Our target was Cmr5, a CRISPR type III-B/RAMP module-associated protein from the TACK group, or possibly one domain of it: MNEEEAKGLIGDTTVTAYRRVHEVIASVLDRVVMLKALRSDDKVTFQKILQELLIELSRALVLVKYQQARKQLFHCLAMKLASLVRATSRILRKSLDELNKNAQNYDDIVENVVNTLIRARTLLDALTTLVYMYGKKHGKRE

We started from this 64-residue minibinder: MKKKELSKLMDIMRKVFYKFADKEEKKEIKKFLKKPDSGNPEDKFVKLLDLFMLIFEDYVDEFE

Co-folded model of the target and the binder:
Amino acid sequence: MNEEEAKGLIGDTTVTAYRRVHEVIASVLDRVVMLKALRSDDKVTFQKILQELLIELSRALVLVKYQQARKQLFHCLAMKLASLVRATSRILRKSLDELNKNAQNYDDIVENVVNTLIRARTLLDALTTLVYMYGKKHGKRE
Amino acid sequence: MKKKELSKLMDIMRKVFYKFADKEEKKEIKKFLKKPDSGNPEDKFVKLLDLFMLIFEDYVDEFE
Repeated sequence: MNEEEAKGLIGDTTVTAYRRVHEVIASVLDRVVMLKALRSDDKVTFQKILQELLIELSRALVLVKYQQARKQLFHCLAMKLASLVRATSRILRKSLDELNKNAQNYDDIVENVVNTLIRARTLLDALTTLVYMYGKKHGKRE
Repeated sequence: MKKKELSKLMDIMRKVFYKFADKEEKKEIKKFLKKPDSGNPEDKFVKLLDLFMLIFEDYVDEFE
């Protein structure tokens, strides 16, 4: 993907609309800090946090689709954000299912969840950078 | 845009994705990093983001 393809991804997305979706997604992914603090000590709390994250990711997906339908997010960017949220959610759901069935690899499951959230957060930062480079900045003049 | 900020983010993406990459993913990342620079940091940043989005999305497809 080159500069023109990146501009095509962002399209007429406004920075303001992106920020609304970004705040929701980032707040979910930033909970990795809490998970890193808990991973050795508290399986029950870890599972509870995963359940909460899955609910929040579902809400984030709805918000992405809503902003796309309102044409506040260009459809290509909305598809990338939805893919990021959906991929994260599916990995967390599988991890929660494994924990509910068998605790043999608890530390490995925790590590995989933490890695997934860090990867997702890093990709979100990169998408945010593209939005600030190529997005519409209407908020400054109104 | 500052070259240092883009370079730091590219380095973070590379390190984060490489840490738990399987053998095939590590090979793909190394192959991409050996390619000659485009000379434009913004183009390289965009190409690296595209690579890692595909890697992240493919992980989900393996479990579907």

The site was mostly helical, taking in the target's N-terminus, the stretch from K80 to K94, and the stretch from E111 to Y134. The binder lay against it with its first and third helices. Everything you will hear about structures and binding was computed, and none of it was measured. In each round, a script made one substitution in the best design so far, which I'll call the incumbent.

Round one was A21R, and with it the binder was predicted to grip the target worse. A21, in a binder loop, had only grazed the target's R119. The arginine found no steady partner, although its neighbor F20 now rested against R119. Perhaps a positive charge was unwelcome so near a target arginine, but the contacts gave no clear cause.

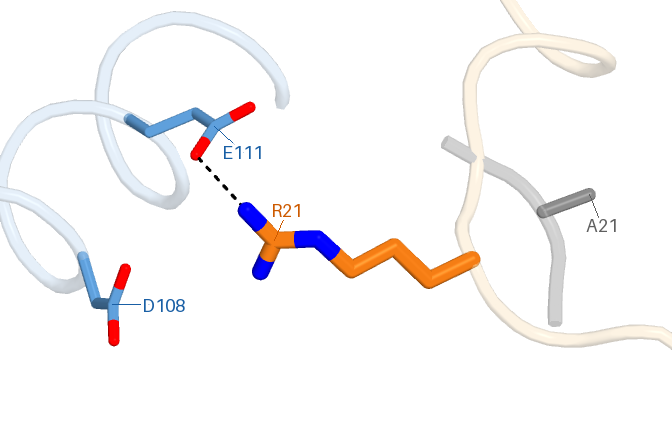
A21R near the target's D108 and E111, with the old binder laid onto the new pose, the old side chain in gray, the new one in orange and target residues in blue. Dashes in these pictures mark polar contacts in a single prediction; the discussion ignores those that don't recur across predictions.

In round two, F56E made for a far worse binder in the model. F56, on the binder's third helix, had nestled among the target's L84, A87, T88, T116, R119, A120 and L123. With glutamate there, the model could no longer place the binder with confidence. That pocket was largely nonpolar, and burying a carboxylate in it would presumably cost a great deal, even with an arginine nearby.

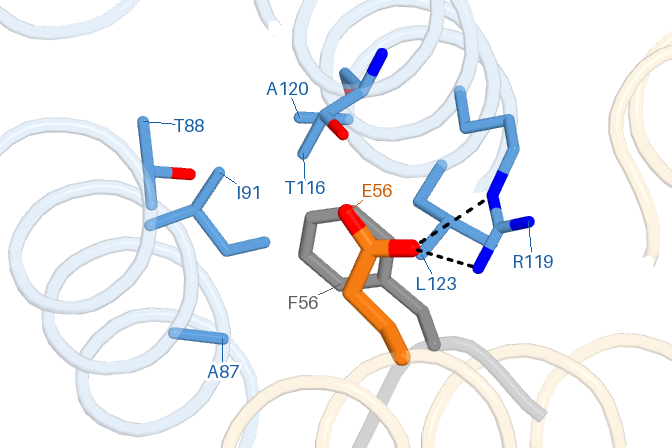
F56E among the target's A87, T88, I91, T116, R119, A120 and L123.

Round three brought F17W, which was detrimental as far as predicted binding went. F17, on the first helix, had lain against the target's R119 and L123, with a hydrogen bond from its own backbone to R119. Tryptophan kept the packing and hydrogen-bonded to the target's T122, but the backbone bond disappeared, as did one between the binder's Y59 and the target's N112. The binder's V16 and F20 picked up contacts, so the larger ring may have shifted the fit.

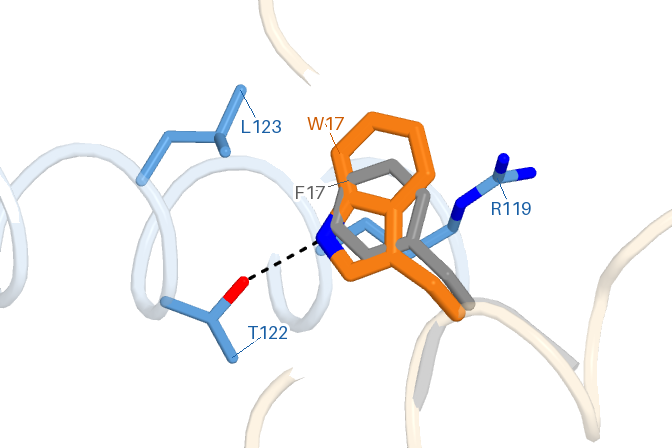
F17W beside the target's R119, T122 and L123.

For round four the mutant was F17Q, and the model classed it as affinity-reducing. Glutamine still touched the target's R119 and L123, and it hydrogen-bonded to R119, including that residue's backbone. Elsewhere, though, the binder's M13 left the target's A126, its E57 and Y59 lost their hydrogen bonds to S83 and N112, and its D50 came near the like-charged target E5. Local polar bonds apparently could not replace the phenyl ring.

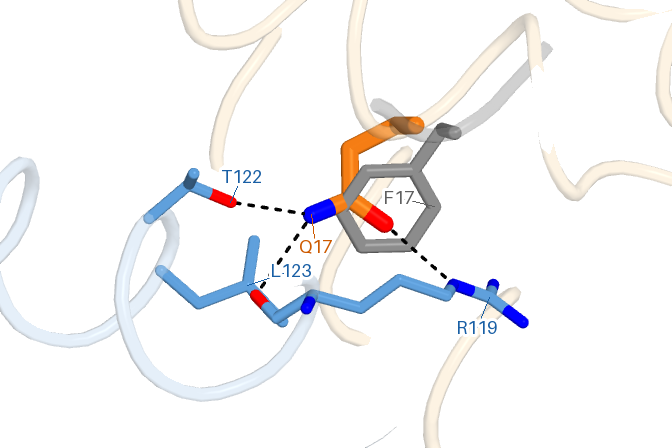
F17Q with the target's R119, T122 and L123.

Round five, E42F, basically pushed predicted binding downward. E42, on the binder's third helix, had leaned on the target's M133. Phenylalanine kept that contact and also reached the target's E3, with no loss of contacts elsewhere. So the contacts did not explain the outcome, and all we could say was that touching more of the target was not enough.

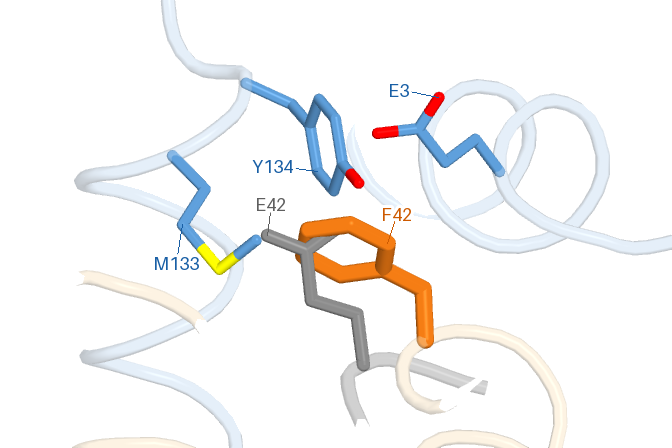
E42F near the target's E3, M133 and Y134.

From what the model said in round six, L6K likely diminished binding. L6, on the binder's first helix, had only brushed the target's T129. The lysine made no lasting contact, and the binder adopted a different pose. A leucine like this can support a binder's own helix packing, which could explain why it mattered with so little direct contact.

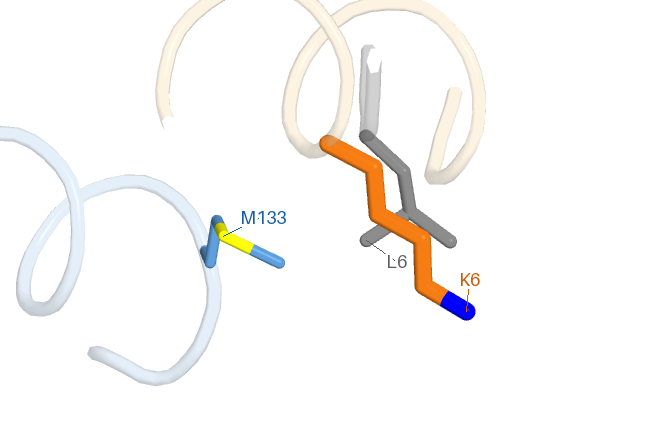
L6K near the target's M133, with the old binder laid onto the new pose.

With F56V, in round seven, the binder was predicted to grip the target far worse. No reliable pose remained to show valine in the pocket that F56 had filled between the target's L84, A87, R119 and L123. Valine is nonpolar but short, so, taken with the glutamate result, this suggested that the pocket needed a side chain both hydrophobic and large.

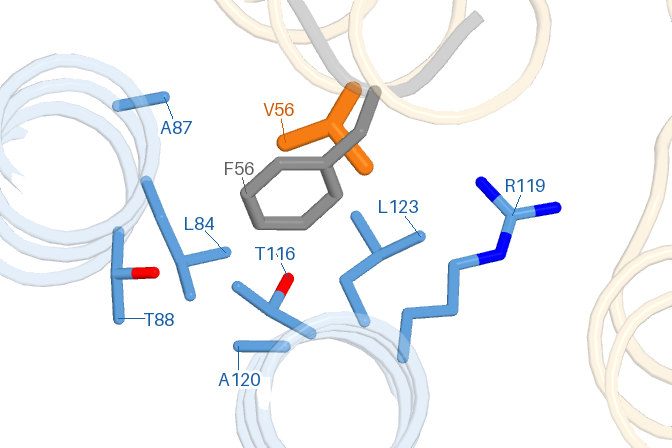
F56V among the target's L84, A87, T88, T116, R119, A120 and L123.

Round eight was V16L, which made for a far worse predicted binder. V16, on the first helix, had sat against the target's I118 and R119, and with leucine the binder's placement became uncertain. Leucine is just one carbon larger, but it branches farther from the backbone. My reading is that this spot had little room for the extra reach.

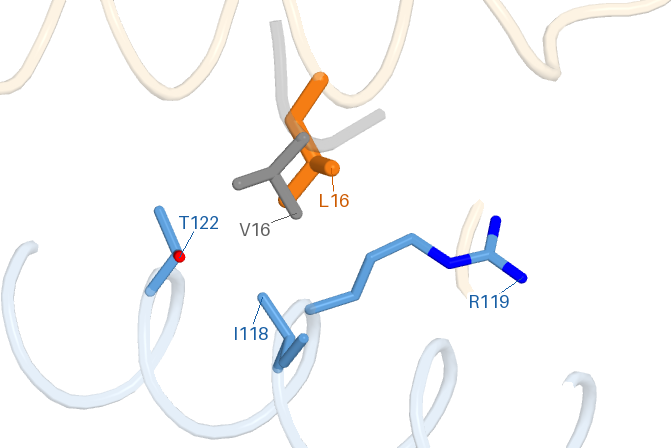
V16L beside the target's I118, R119 and T122.

In round nine, L6E was severely detrimental to computed binding. The light touch of the binder's L6 on the target's T129 gave way to a complex with no dependable pose. Both charges had now done worse than leucine here, which pointed to a need for nonpolar character, perhaps within the binder itself. The contacts could not tell us why the negative charge cost more.

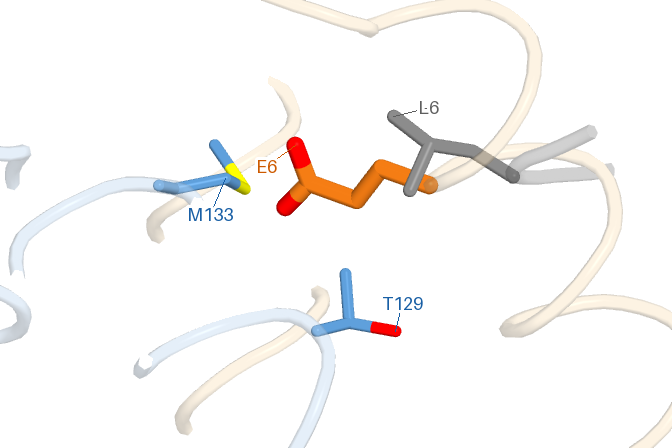
L6E near the target's T129 and M133.

Round ten gave us the mutant E64Q, classed by the model as roughly affinity-neutral. E64, the binder's C-terminal residue, had no steady contact with the target, and glutamine merely skimmed the target's K94. The binder's M53 also lost its contact with the target's K80, at no evident cost. A loose chain end probably had little to gain or lose from its charge, and we kept the incumbent.

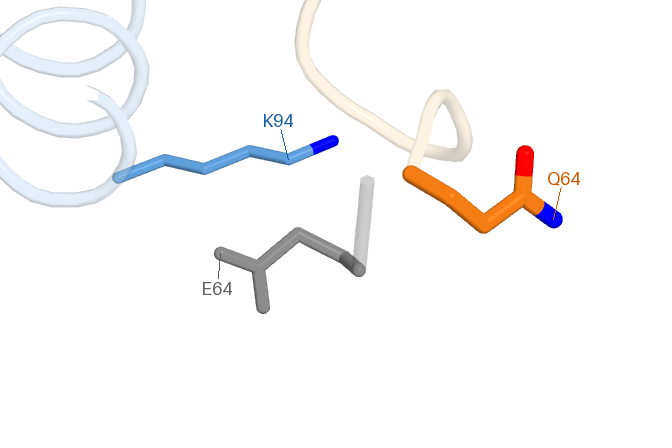
E64Q near the target's K94, with the old binder laid onto the new pose.

In round eleven, L49A pushed predicted binding sharply downward. L49, on the binder's third helix, had packed against the target's A126 and L130. Once it was trimmed to a methyl group, the model found no convincing pose. A target alanine leaves a shallow hollow for a partner to fill, and a second alanine facing it probably left a gap in the hydrophobic core of the interface.

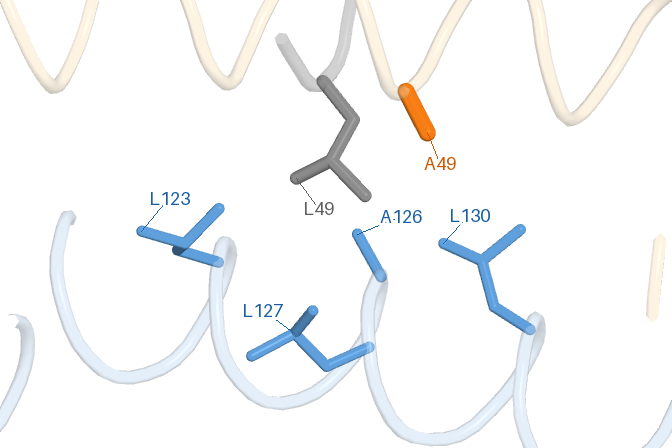
L49A facing the target's L123, A126, L127 and L130.

Round twelve was I12E, which according to the model likely had little effect on binding. I12, on the binder's first helix, had made only glancing contact with the target's T122. Glutamate brought a negative charge near the target's D125, yet without a clear penalty. The position was presumably exposed enough for water to soften the repulsion. The incumbent stayed.

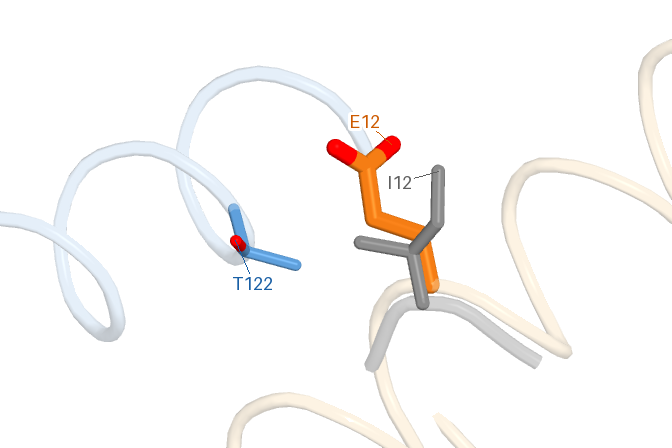
I12E beside the target's T122.

With F17M, in round thirteen, the binder was expected to grip the target far worse. Where the binder's F17 had packed on the target's R119 and L123, methionine left us without a trustworthy pose. Phenylalanine had now outperformed a larger aromatic, a polar amide and a flexible nonpolar chain. That suggested its particular size and flat shape mattered, though it did not explain why methionine fared worst.

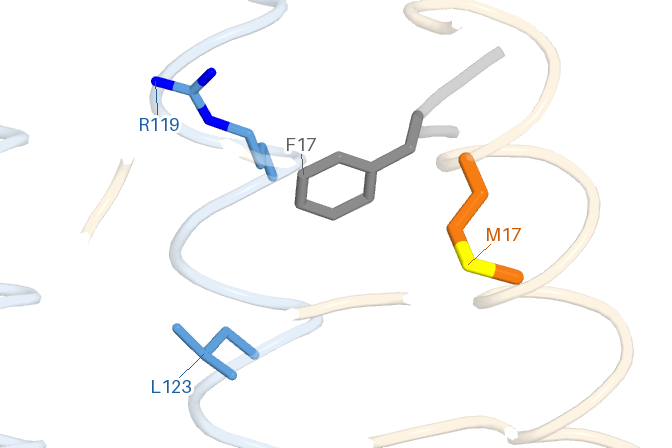
F17M with the target's R119 and L123.

In round fourteen, E42V made for a far better predicted binder and gave us a new incumbent. The binder's glutamate had touched the target's M133, and valine packed on both M133 and E3. Nearby, the binder's N40 gained a hydrogen bond to that E3, and its V46 met the target's N2. Removing a negative charge near E3 may have helped, but phenylalanine had done that too, touched the same residues and scored worse. I would infer that valine's compactness let the binder settle against the target's N-terminus.

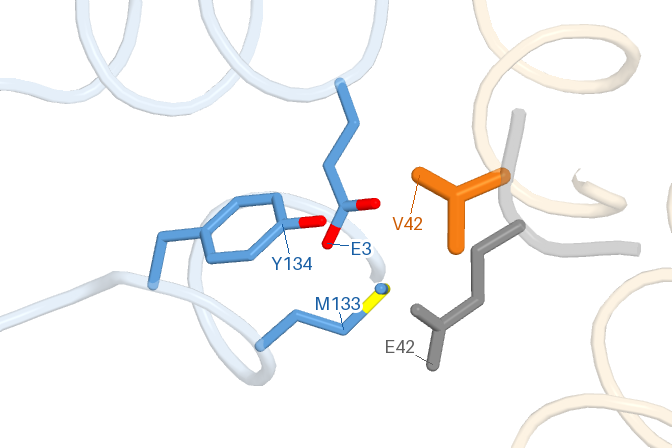
E42V near the target's E3, M133 and Y134.

Round fifteen added E64S to the design carrying V42, and for predicted binding it was about neutral. In this incumbent, the binder's E64 had just grazed the target's R90, while serine held no steady contact. As with glutamine, the chain end seemed indifferent to losing its charge, and the substitution was not carried forward.

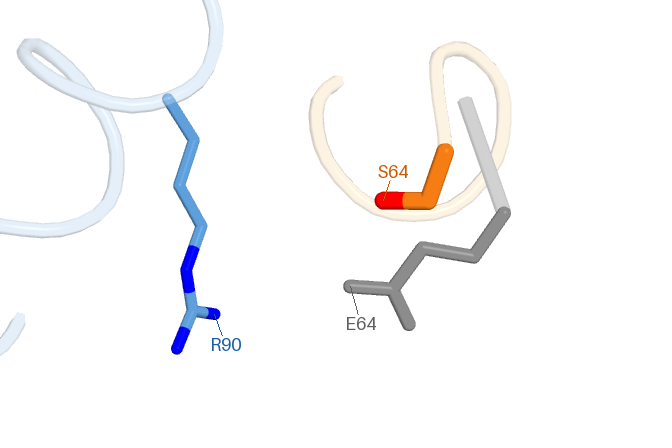
E64S near the target's R90.

In round sixteen the mutant was V60A, again on top of E42V, and the model classed it as affinity-enhancing, so it became the incumbent. V60, late in the binder's third helix, had packed on the target's A87, R90 and I91. Alanine kept A87 and I91 but let go of R90, which now formed a salt bridge with the binder's D61. The smaller side chain may have freed the arginine to make that pair, and alanine is also generally more at home in a helix than valine.

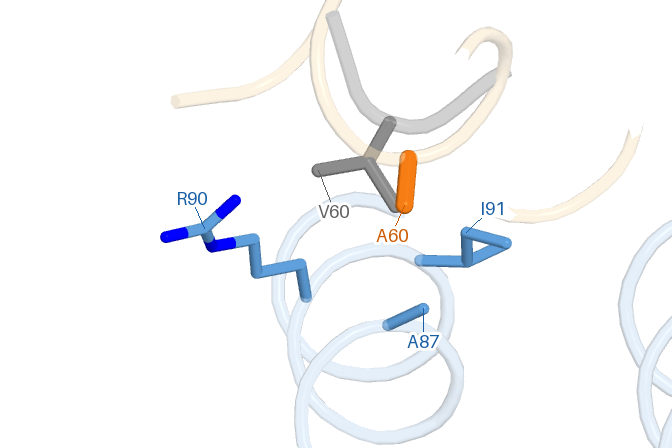
V60A beside the target's A87, R90 and I91.

The best design overall therefore carried E42V and V60A. It had a confidently modelled interface and was predicted to bind far better than the starting design.

Here is its sequence: MKKKELSKLMDIMRKVFYKFADKEEKKEIKKFLKKPDSGNPVDKFVKLLDLFMLIFEDYADEFE

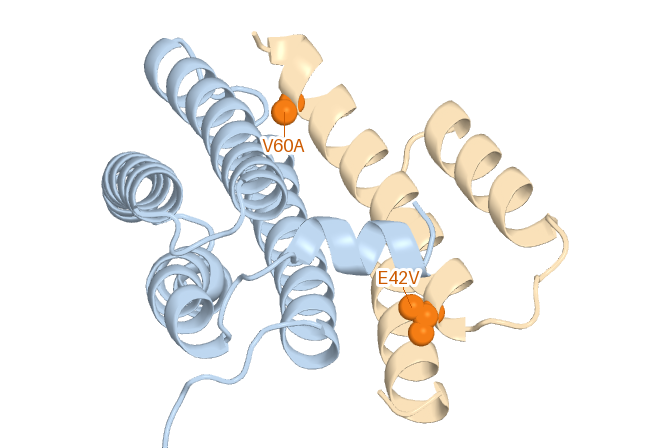
The whole final complex, with the target in pale blue, the binder in pale orange and the side chains that differ from the start as orange spheres.

So what did this target want from a binder? The predictions favored a hydrophobic core with closely matched shapes: F56 in the pocket around the target's L84, A87 and L123, L49 over the target's A126, F17 against the target's R119 and L123, and V16 by the target's I118. They also favored keeping the binder's L6, despite its scant contact. The binder's L9, M13, F45, V46 and M53 extended the nonpolar surface, though none was tested.

Toward the ends of the interface, the predictions favored small nonpolar side chains, with valine at binder position 42 by the target's E3 and M133, and alanine at 60 by its A87 and I91. Around them in the final model lay polar pairs, including the binder's N40, D61, D50 and E25 with the target's E3, R90, K80 and R119 respectively, whose separate contributions were never isolated. Binder positions 12 and 64 tolerated the changes tried. What the predictions warned against was shrinking F56 or L49, replacing F17, adding bulk at 16 or a large ring at 42, and putting a charge at 6 or 56 or an arginine at 21.